User: The target is a class I SAM-dependent methyltransferase from Trueperella pyogenes.

Target sequence: MRLIDTRYTPAVPGKGKTNRTAKPGHLMTSKHEEFEQKLHKYYSSARERDRLSATSLGGLVELLAMRQALGTIPKDSTILDVGGGTGVHSAWLAEQGHLVTMIDPVPAHVEVARGYGTFSAKIGDARELAFTDSTFDAVLLLGPLYHLPSLTQRAQALSECARILRPGGLLFAAGLSRVASFINALLFTDGECVTNETLNLLKTGEWINSGEGFPGGHFHTAQELQEEISTAGFSHVKVIGLELGLHYEFMAPDFGLAWQVTGFNNDINRALTPQASAAAAMLSPHLLAMATIC

Starting minibinder: RAEEFSSSFEVKDKRGRKIMLSFLLILDDDGDLIVYRRVRRYDDDDHHHHHRSLFIIIWPNDDNPNEYDISILRFDDN

The predicted pose of the binder on its target:
């Protein structure tokens, strides 16, 4: 039996203070271009296109948890899905009777999404939405934030979401939890989990994968995500975890079990205060923020 | 006014091997979030079990309320 007793205080961006510092001589032009090319390559591949399919328990839990949250959207709403990928959520919302428009920056994703035939899909960028003010009842931002490394870029995307929403409109924004990968490593590996790379991720939220697979980006604390959304002018910001704080990617698909896991997590999130939900959400790989614009 | 949530799930890895996942989550009267998580794994020959448990305490930082303190205890048992 081995005891690991450690304490971590996640960094939170504050007034005139951040745990992120751009160092002199660290020009972002070439590294930014490399990261964007890596994102495009990854999201053009079949791997991400199939993530929300029935290939793993984790994909099913994420899908079902998101659908339960999106099910709170009022009947017959006009919805913009920003960064909607291959259209999995857009298609389901269209089936529920909503008027859905989707944008995504990856042409291959838009092509697949158009194949559904039940919603409009276009190429677009979260930072510049080609729509007039106060057009939509709800906006989904389920991916763009964690691939926008700078606070300015994320603020720009959130400001555009606020602009195109009608008064009383709903925002659903996803993040990647800063602490969840460390906690899951403690559960599932015998390896060393306290490394300089892990500590840097906990401190800054920035992680760029030098290898193959998920390219990385900005990982939020629940508090950071809430603060960024609140600063953009949203109110009633609640952050929840979509999963039970376990990464189910290695596990076989099971729809019945995915329903049970999602139901249990939903019961927890419904019972907790917003502050306690934000704390529990740090244990989940994916964060979901829900908010209203006045 | 403590609130308590518990559940256990039997899952299979992609090779069909059984894994038991257990959760206990408590929000205590002081506002601390206490989480217990356990993974029980069967090895490939069904000869040995591997248990791994985490005891996680999360609470607001008294000096900076936008931060949380996290304490983690890991227990391994064969």
């Amino acid at each position: 039996m081995r005891l690991i007793d450690t304490r971590y205080t996640p960094a939170v961006p504050g007034k005139g203070k951040t745990n992120r510092t751009a160092k002199p001589g660290h020009l972002m032009t070439s590294k930014h271009e490399e990261f964007e090319q890596k994102l495009h390559k990854y999201y053009s591949s079949a791997r991400e296109r199939d993530r929300l399919s029935a290939t793993s328990l984790g994909g099913l839990v994420e899908l079902l948890a998101m659908r339960q949250a999106l099910g709170t959207i009022p009947k017959d709403s006009t919805i913009l899905d920003v960064g909607g990928g291959t259209g999995v959520h857009s298609a389901w919302l269209a089936e529920q009777g909503h008027l859905v428009t989707m944008i995504d920056p990856v042409p291959a994703h838009v092509e697949v999404a158009r194949g559904y035939g039940t919603f409009s899909a276009k190429i677009g960028d979260a930072r510049e939405l080609a729509f007039t003010d106060s057009t939509f009842d709800a906006v989904l931002l389920l991916g763009p934030l964690y691939h926008l490394p700078s606070l300015t870029q994320r603020a720009q995307a959130l400001s555009e979401c606020a602009r195109i929403l009608r008064p009383g409109g709903l925002l659903f924004a996803a993040g990647l939890s800063r602490v969840a990968s460390f906690i899951n490593a403690l559960l599932f590996t015998d390896g060393e989990c306290v490394t300089n790379e892990t500590l840097n991720l906990l401190k800054t939220g920035e992680w760029i994968n030098s290898g193959e697979g998920f390219p990385g980006g900005h990982f939020h604390t629940a508090q950071e995500l809430q603060e960024e959304i609140s600063t953009a002018g949203f109110s009633h910001v609640k952050v929840i975890g979509l999963e039970l704080g376990l990464h189910y990617e290695f596990m076989a698909p099971d729809f019945g079990l995915a329903w049970q896991v999602t139901g249990f997590n939903n019961d927890i999130n419904r019972a907790l205060t917003p502050q306690a939900s934000a704390a529990a959400a740090m244990l989940s790989p994916h964060l979901l923020a829900m908010a209203t614009i006045c | 006014r403590a609130e308590e949530f518990s559940s256990s799930f039997e899952v299979k890895d992609k090779r069909g091997r059984k894994i038991m996942l257990s959760f206990l989550l408590i929000l205590d009267d002081d506002g601390d979030l206490i989480v217990y998580r356990r993974v029980r794994r069967y090895d490939d020959d069904d000869h040995h079990h591997h248990h791994r448990s985490l005891f996680i305490i999360i609470w607001p930082n008294d000096d900076n309320p936008n931060e949380y303190d996290i304490s983690i205890l890991r227990f391994d048992d064969n």

Advisor: Every structure and shift in binding here is computed, not measured.

User: If the binder differs only by p.Leu27Glu + p.Ile70Val + p.Ile72Met, does binding stay the same?

Advisor: No, it is predicted to decrease. Originally, binder Leu27 rests against target Leu272 and Ala276, while Ile70 and Ile72 pair with a target strand and cover its Val179, Phe182 and Leu186. The variant cannot be placed reliably, though glutamate plausibly suits those nonpolar neighbors poorly.

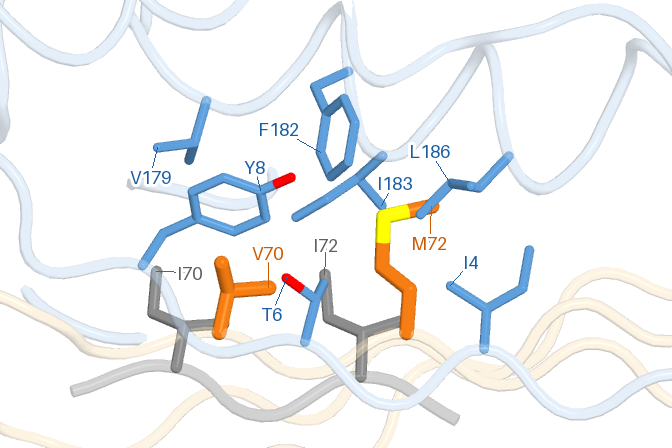
Binder p.Ile70Val + p.Ile72Met is overlaid on the earlier pose, old side chains gray and new orange, with target residues including Val179, Phe182 and Leu186 blue. Each close-up shows one of several predicted models, with close polar atoms joined by dashes; only those that persist from model to model count as bonds in the text.

User: Is p.Ser7Arg + p.Arg41Phe + p.Tyr68Phe a gain-of-binding variant?

Advisor: No, predicted binding is about the same, so the start remains the baseline. Binder Arg7 adds a hydrogen bond to target Gln260, Phe68 loses tyrosine's bond to the target's Gln275 backbone, and Phe41 finds no lasting contact. Gains and losses may cancel.

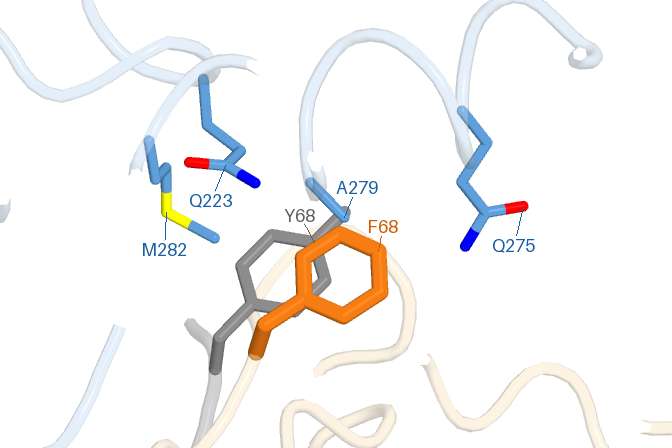
Binder p.Tyr68Phe appears with target Gln223, Gln275, Ala279 and Met282.

User: Is p.Asp13Tyr + p.Tyr68Trp a help, a hindrance or neither?

Advisor: A predicted hindrance. Binder Asp13 only grazes the target, whereas Tyr68 fits against target Gln223, Ala279 and Met282. Tryptophan may be too bulky there, but no dependable structure shows this.

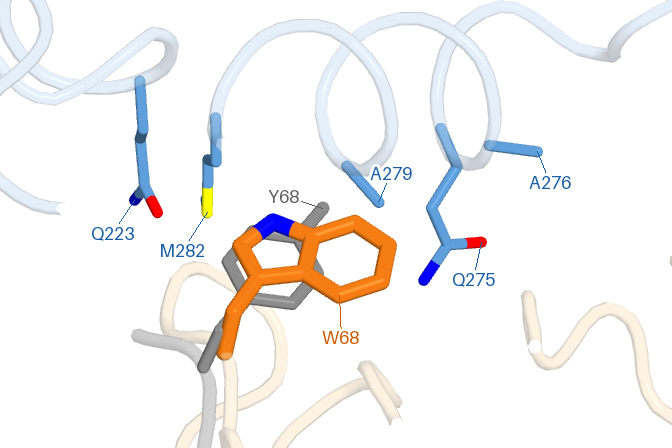
Binder p.Tyr68Trp appears with target Gln223, Ala279 and Met282.

User: Does p.Glu10Gly + p.Phe23Leu improve recognition of the target?

Advisor: No, modelled recognition worsens greatly, leaving the pose uncertain. Binder Phe23 normally meets target Leu246 and Phe264, while Glu10 hardly reaches the target. Leucine may fill less space, and glycine may loosen the binder's first strand.

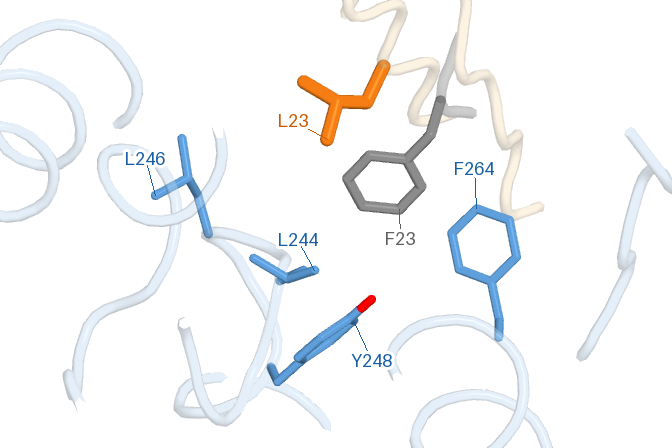
Binder p.Phe23Leu appears with target Leu246 and Phe264.

User: Would binding hold steady with p.Ser7Phe + p.Leu25Ala + p.Asp76Thr?

Advisor: No, it is expected to fall sharply. In the baseline, binder Ser7 touches target Phe264, Leu25 skims target Ile268 and Ala280, and Asp76 pairs backbones with target Met1. Without a trustworthy pose, crowding by phenylalanine or a cavity left by alanine remains conjecture.

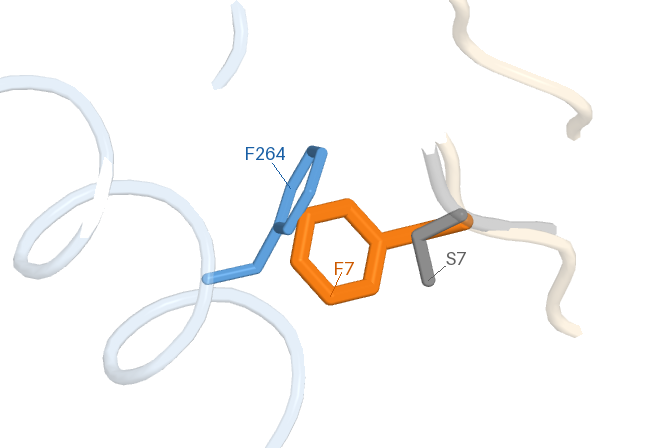
Binder p.Ser7Phe is overlaid on the earlier pose beside target Phe264.

User: Should p.Leu25Ser + p.Arg74Lys count as a gain?

Advisor: No, it is a large predicted loss, with no reliable placement. Binder Arg74 lies against target Ile4 and Leu186 and hydrogen-bonds to the Thr189 backbone. Lysine might miss that bond, while serine removes hydrophobic bulk from the binder's second strand.

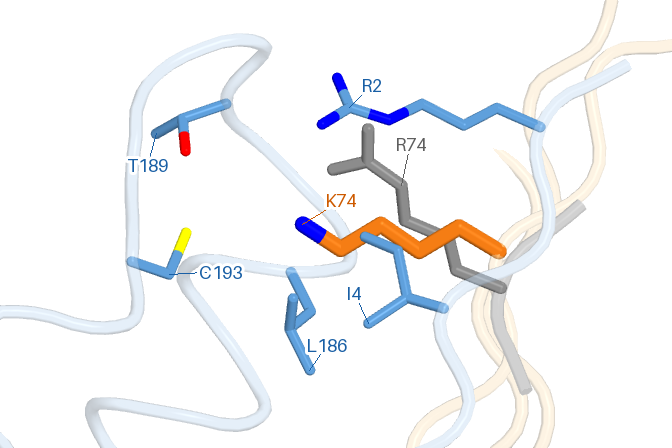
Binder p.Arg74Lys is overlaid on the earlier pose near target Ile4, Leu186 and Thr189.

User: What is your verdict on p.Arg37Ile + p.Ile70Gln + p.Phe75Val?

Advisor: A hindrance, by prediction. Binder Arg37 bonds to the target's Gly245 backbone, which isoleucine's side chain cannot do. Binder Ile70 covers target Val179, and Phe75 covers target Met1 and Leu3. Polar or smaller replacements could weaken that packing, though their arrangement is unresolved.

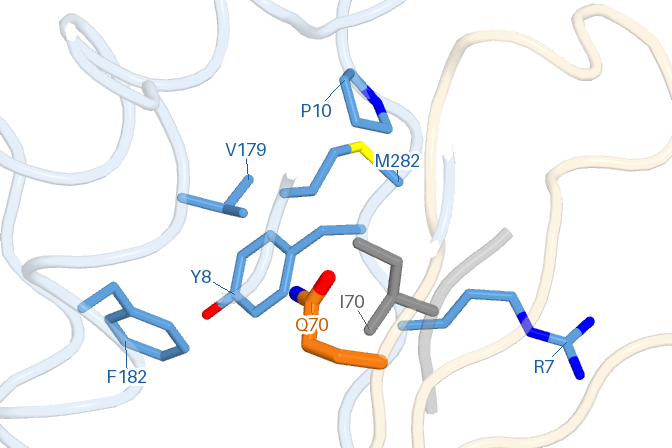
Binder p.Ile70Gln is overlaid on the earlier pose near target Tyr8 and Val179.

User: Does p.Ile19Val + p.Leu73Thr confer better recognition?

Advisor: Yes, predicted recognition improves greatly, and this becomes the baseline. Binder Val19 keeps the contact with target Met251. Thr73, on the fifth strand, meets target Arg7 where leucine met Ile4 and Asp5. The pose shifts, and target Arg2 gains backbone pairing with binder Tyr68 and a salt bridge with binder Asp69. Threonine suits exposed strands and may encourage this realignment, but neither change is tested alone.

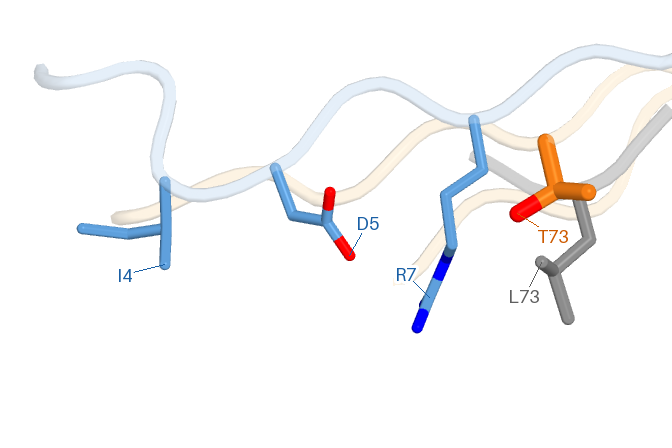
Binder p.Leu73Thr appears with target Ile4, Asp5 and Arg7.

User: Is binding unchanged by adding p.Val39Tyr + p.Asp69Trp + p.Ile72Gln?

Advisor: No, computed binding drops steeply, and no clear pose emerges. Binder Val39 has no consistent target partner, but tryptophan cannot keep Asp69's salt bridge to target Arg2. Glutamine also brings polarity where binder Ile72 nestles among target Phe182, Ile183 and Leu186. Either could be costly.

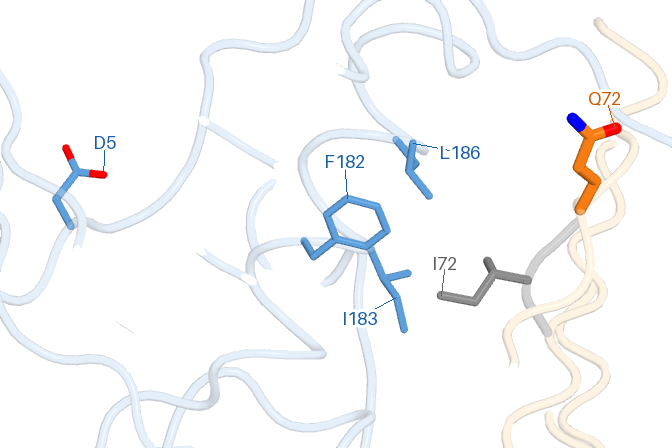
Binder p.Ile72Gln appears with target Phe182, Ile183 and Leu186.

User: Does p.Leu54Pro + p.Asn66Asp + p.Glu67Pro gain binding?

Advisor: No, it is predicted to lose heavily. Binder Leu54 contacts target Leu187, while loop residues Asn66 and Glu67 only brush the target. Proline lacks a backbone hydrogen-bond donor and may disrupt the fourth strand, although the modelled complex is too uncertain to tell.

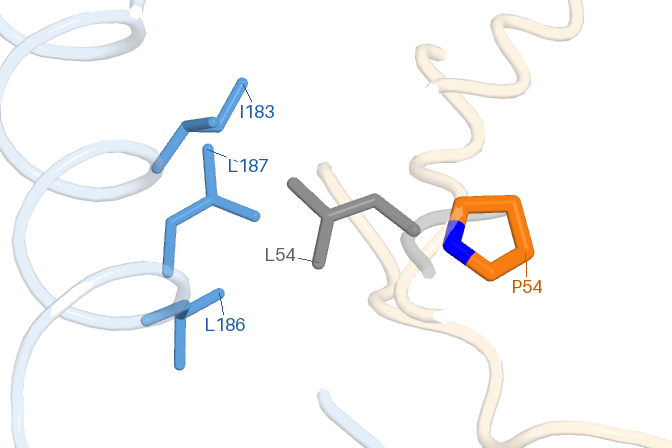
Binder p.Leu54Pro is overlaid on the earlier pose near target Ile183, Leu186 and Leu187.

User: Does p.Ser6Leu + p.Asn66Ser + p.Arg74Gln help, hinder or do neither?

Advisor: It hinders predicted binding. Binder Arg74 bonds to the backbone of target Arg7, Thr9, Leu186 and Thr189; glutamine instead pairs with target Ile4. Salt bridges to target Arg2 and Asp190 also disappear. Binder Leu6 stays peripheral, and Ser66's new bond to target Gln223 apparently cannot compensate.

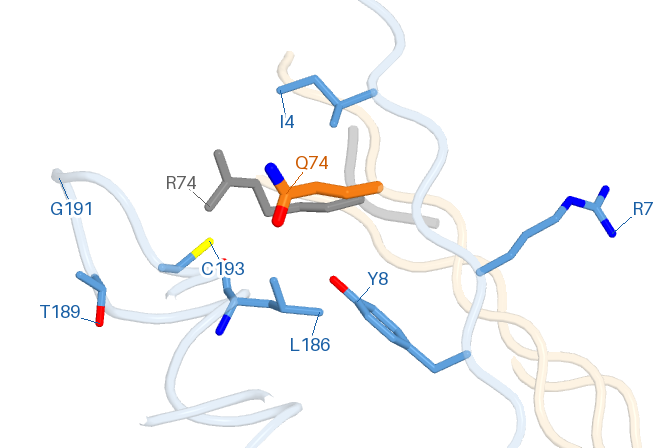
Binder p.Arg74Gln appears with target Ile4, Arg7, Leu186 and Thr189.

User: Is recognition improved by p.Lys12Glu + p.Phe23Tyr + p.Leu33Arg?

Advisor: No, it is modelled as far worse, with a shifted pose. Binder Glu12 retains backbone pairing, but residue 23 leaves target Leu244 and Phe264 for Tyr248, and Arg33 loses leucine's hold on target Ala279 and Ala280. These nonpolar patches may tolerate added polarity poorly.

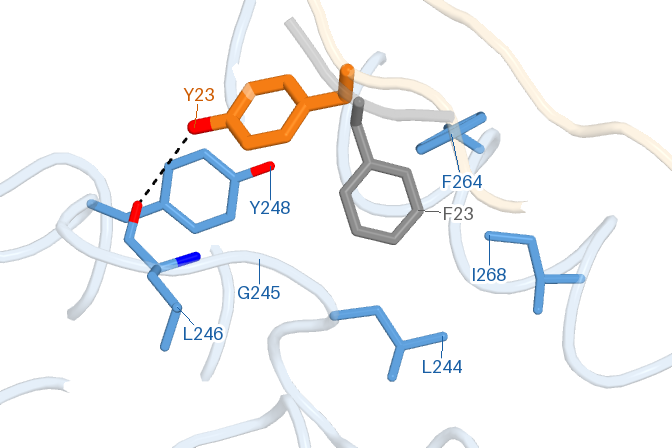
Binder p.Phe23Tyr appears with target Leu244, Tyr248 and Phe264.

User: Would p.Asn61Trp + p.Tyr68Gln leave binding as it is?

Advisor: No, a large decrease is predicted, without a credible pose. Binder Asn61 scarcely meets the target, whereas Tyr68 touches target Ala279 and bonds to the Gln275 backbone. Losing that ring may matter, as may putting tryptophan in the loop.

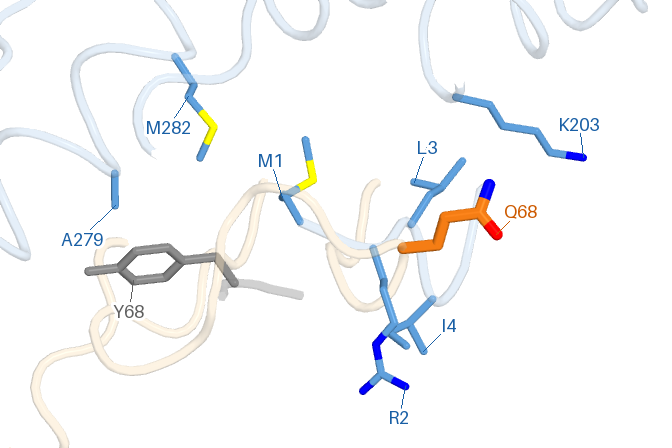
Binder p.Tyr68Gln is overlaid on the earlier pose near target Arg2, Ala279 and Met282.

User: Should p.Arg37Ile + p.Tyr68Phe be considered a gain?

Advisor: No, predicted binding is much weaker, and the pose moves. Binder Ile37 loses arginine's contact with target Leu187. Phe68 touches target Ala279 and Met282 but loses the Gln275 bond. The same phenylalanine features in a neutral trial earlier, so the cost may come from Ile37 or depend on the realigned baseline.

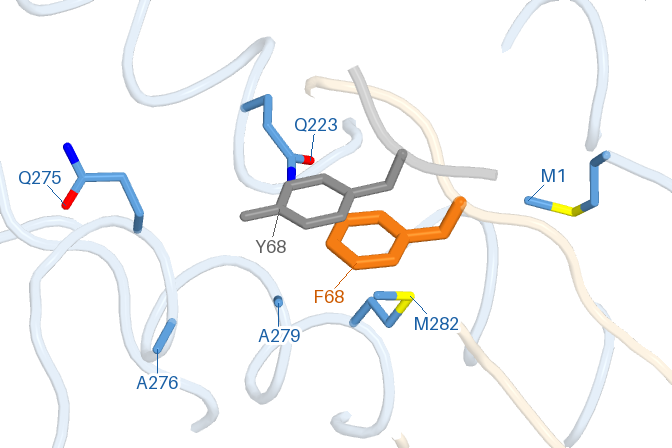
Binder p.Tyr68Phe appears with target Gln275, Ala279 and Met282.

User: How do you judge p.Ser7Arg + p.Leu25Tyr + p.Ile58Phe: help, hindrance or neither?

Advisor: A predicted help, and it becomes the baseline. Binder Tyr25 reaches target Leu244, Phe264 and Ile268, where leucine made only glancing contact. Binder Phe58 keeps target Ala279 and Leu283 and adds Met282, while binder Arg7 bonds to target Gln260. The larger rings plausibly fill hydrophobic space better, though no single change can take the credit.

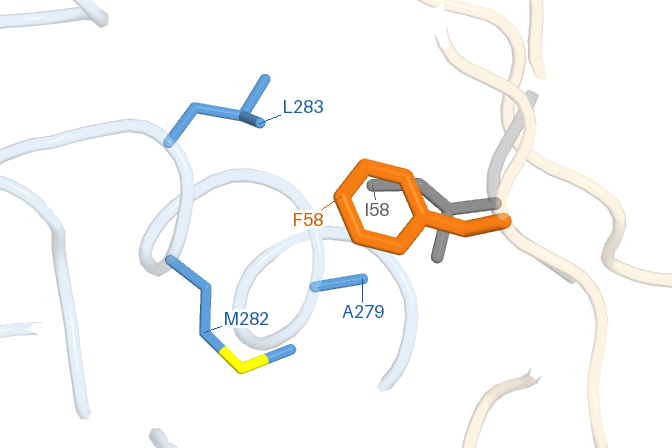
Binder p.Ile58Phe appears with target Ala279, Met282 and Leu283.

User: Does p.Tyr25Phe + p.Arg74Leu improve recognition?

Advisor: No, computed recognition worsens and the pose shifts. Binder Phe25 loses target Leu244. Leu74 keeps strand pairing and touches target Leu187 and Asp190, but lacks arginine's bond to the Leu186 backbone. Either loss could contribute.

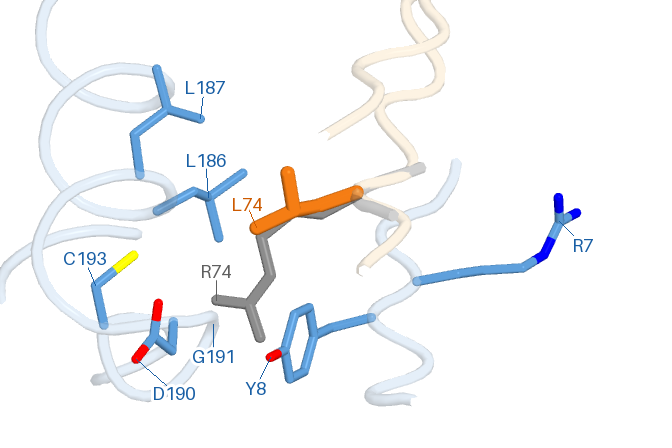
Binder p.Arg74Leu appears with target Tyr8, Leu186, Leu187 and Asp190.

User: With p.Phe9Val + p.Arg37His + p.Phe58Asp, does binding remain the same?

Advisor: No, it is predicted to fall greatly, in a different pose. Binder Phe9 spans target Leu257, Gln260, Val261 and Phe264; valine merely grazes Val261. Binder His37 loses the salt bridge to target Glu249, and Asp58 loses the ring's contacts, probably because charge suits that nonpolar patch poorly.

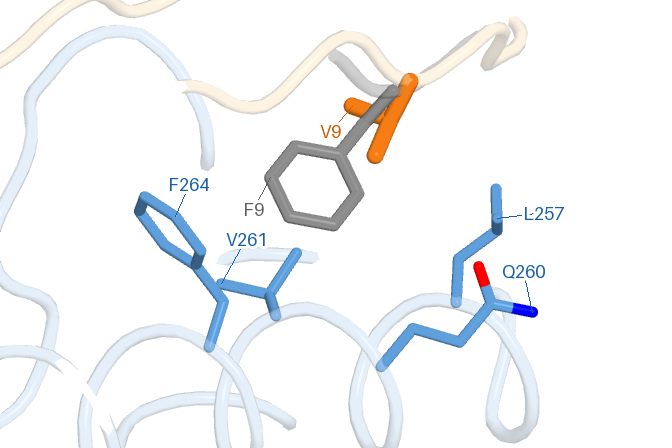
Binder p.Phe9Val appears with target Leu257, Gln260, Val261 and Phe264.

User: Which design is best overall, and what does this target want?

Advisor: The best carries p.Ser7Arg + p.Ile19Val + p.Leu25Tyr + p.Ile58Phe + p.Leu73Thr, with a confidently modelled interface and far better predicted binding than the start.

Its sequence: RAEEFSRSFEVKDKRGRKVMLSFLYILDDDGDLIVYRRVRRYDDDDHHHHHRSLFIIFWPNDDNPNEYDISITRFDDN

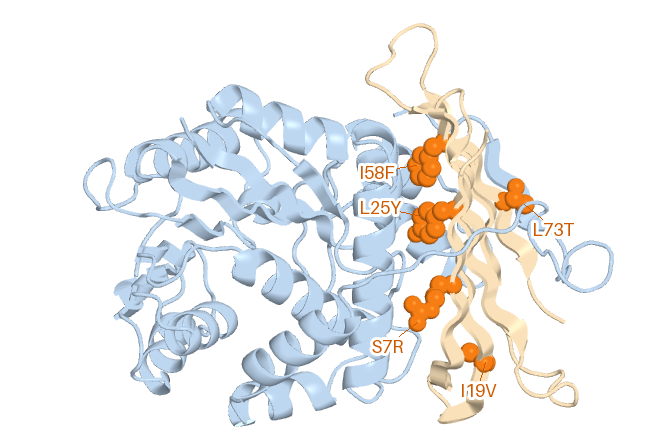
The whole complex shows the target pale blue, the binder pale orange and side chains differing from the start as orange spheres.

The predictions favor a hydrophobic sheet against the target's helices: aromatic binder residues at 9, 23 and 25 around target Phe264, phenylalanine at 58 beside target Met282 and Leu283, and leucines at binder 27, 33 and 54.

They also favor a fifth strand paired with the target's N-terminal segment, with binder Tyr68, nonpolar Ile70 and Ile72, and Thr73. Binder Arg7, Arg37 and Arg74 supply hydrogen bonds, and Asp69 complements target Arg2.

They disfavor charged or smaller side chains on the hydrophobic face, proline within a strand, and replacing binder Arg37 or Arg74. Since every trial combines changes, these individual preferences remain inferences.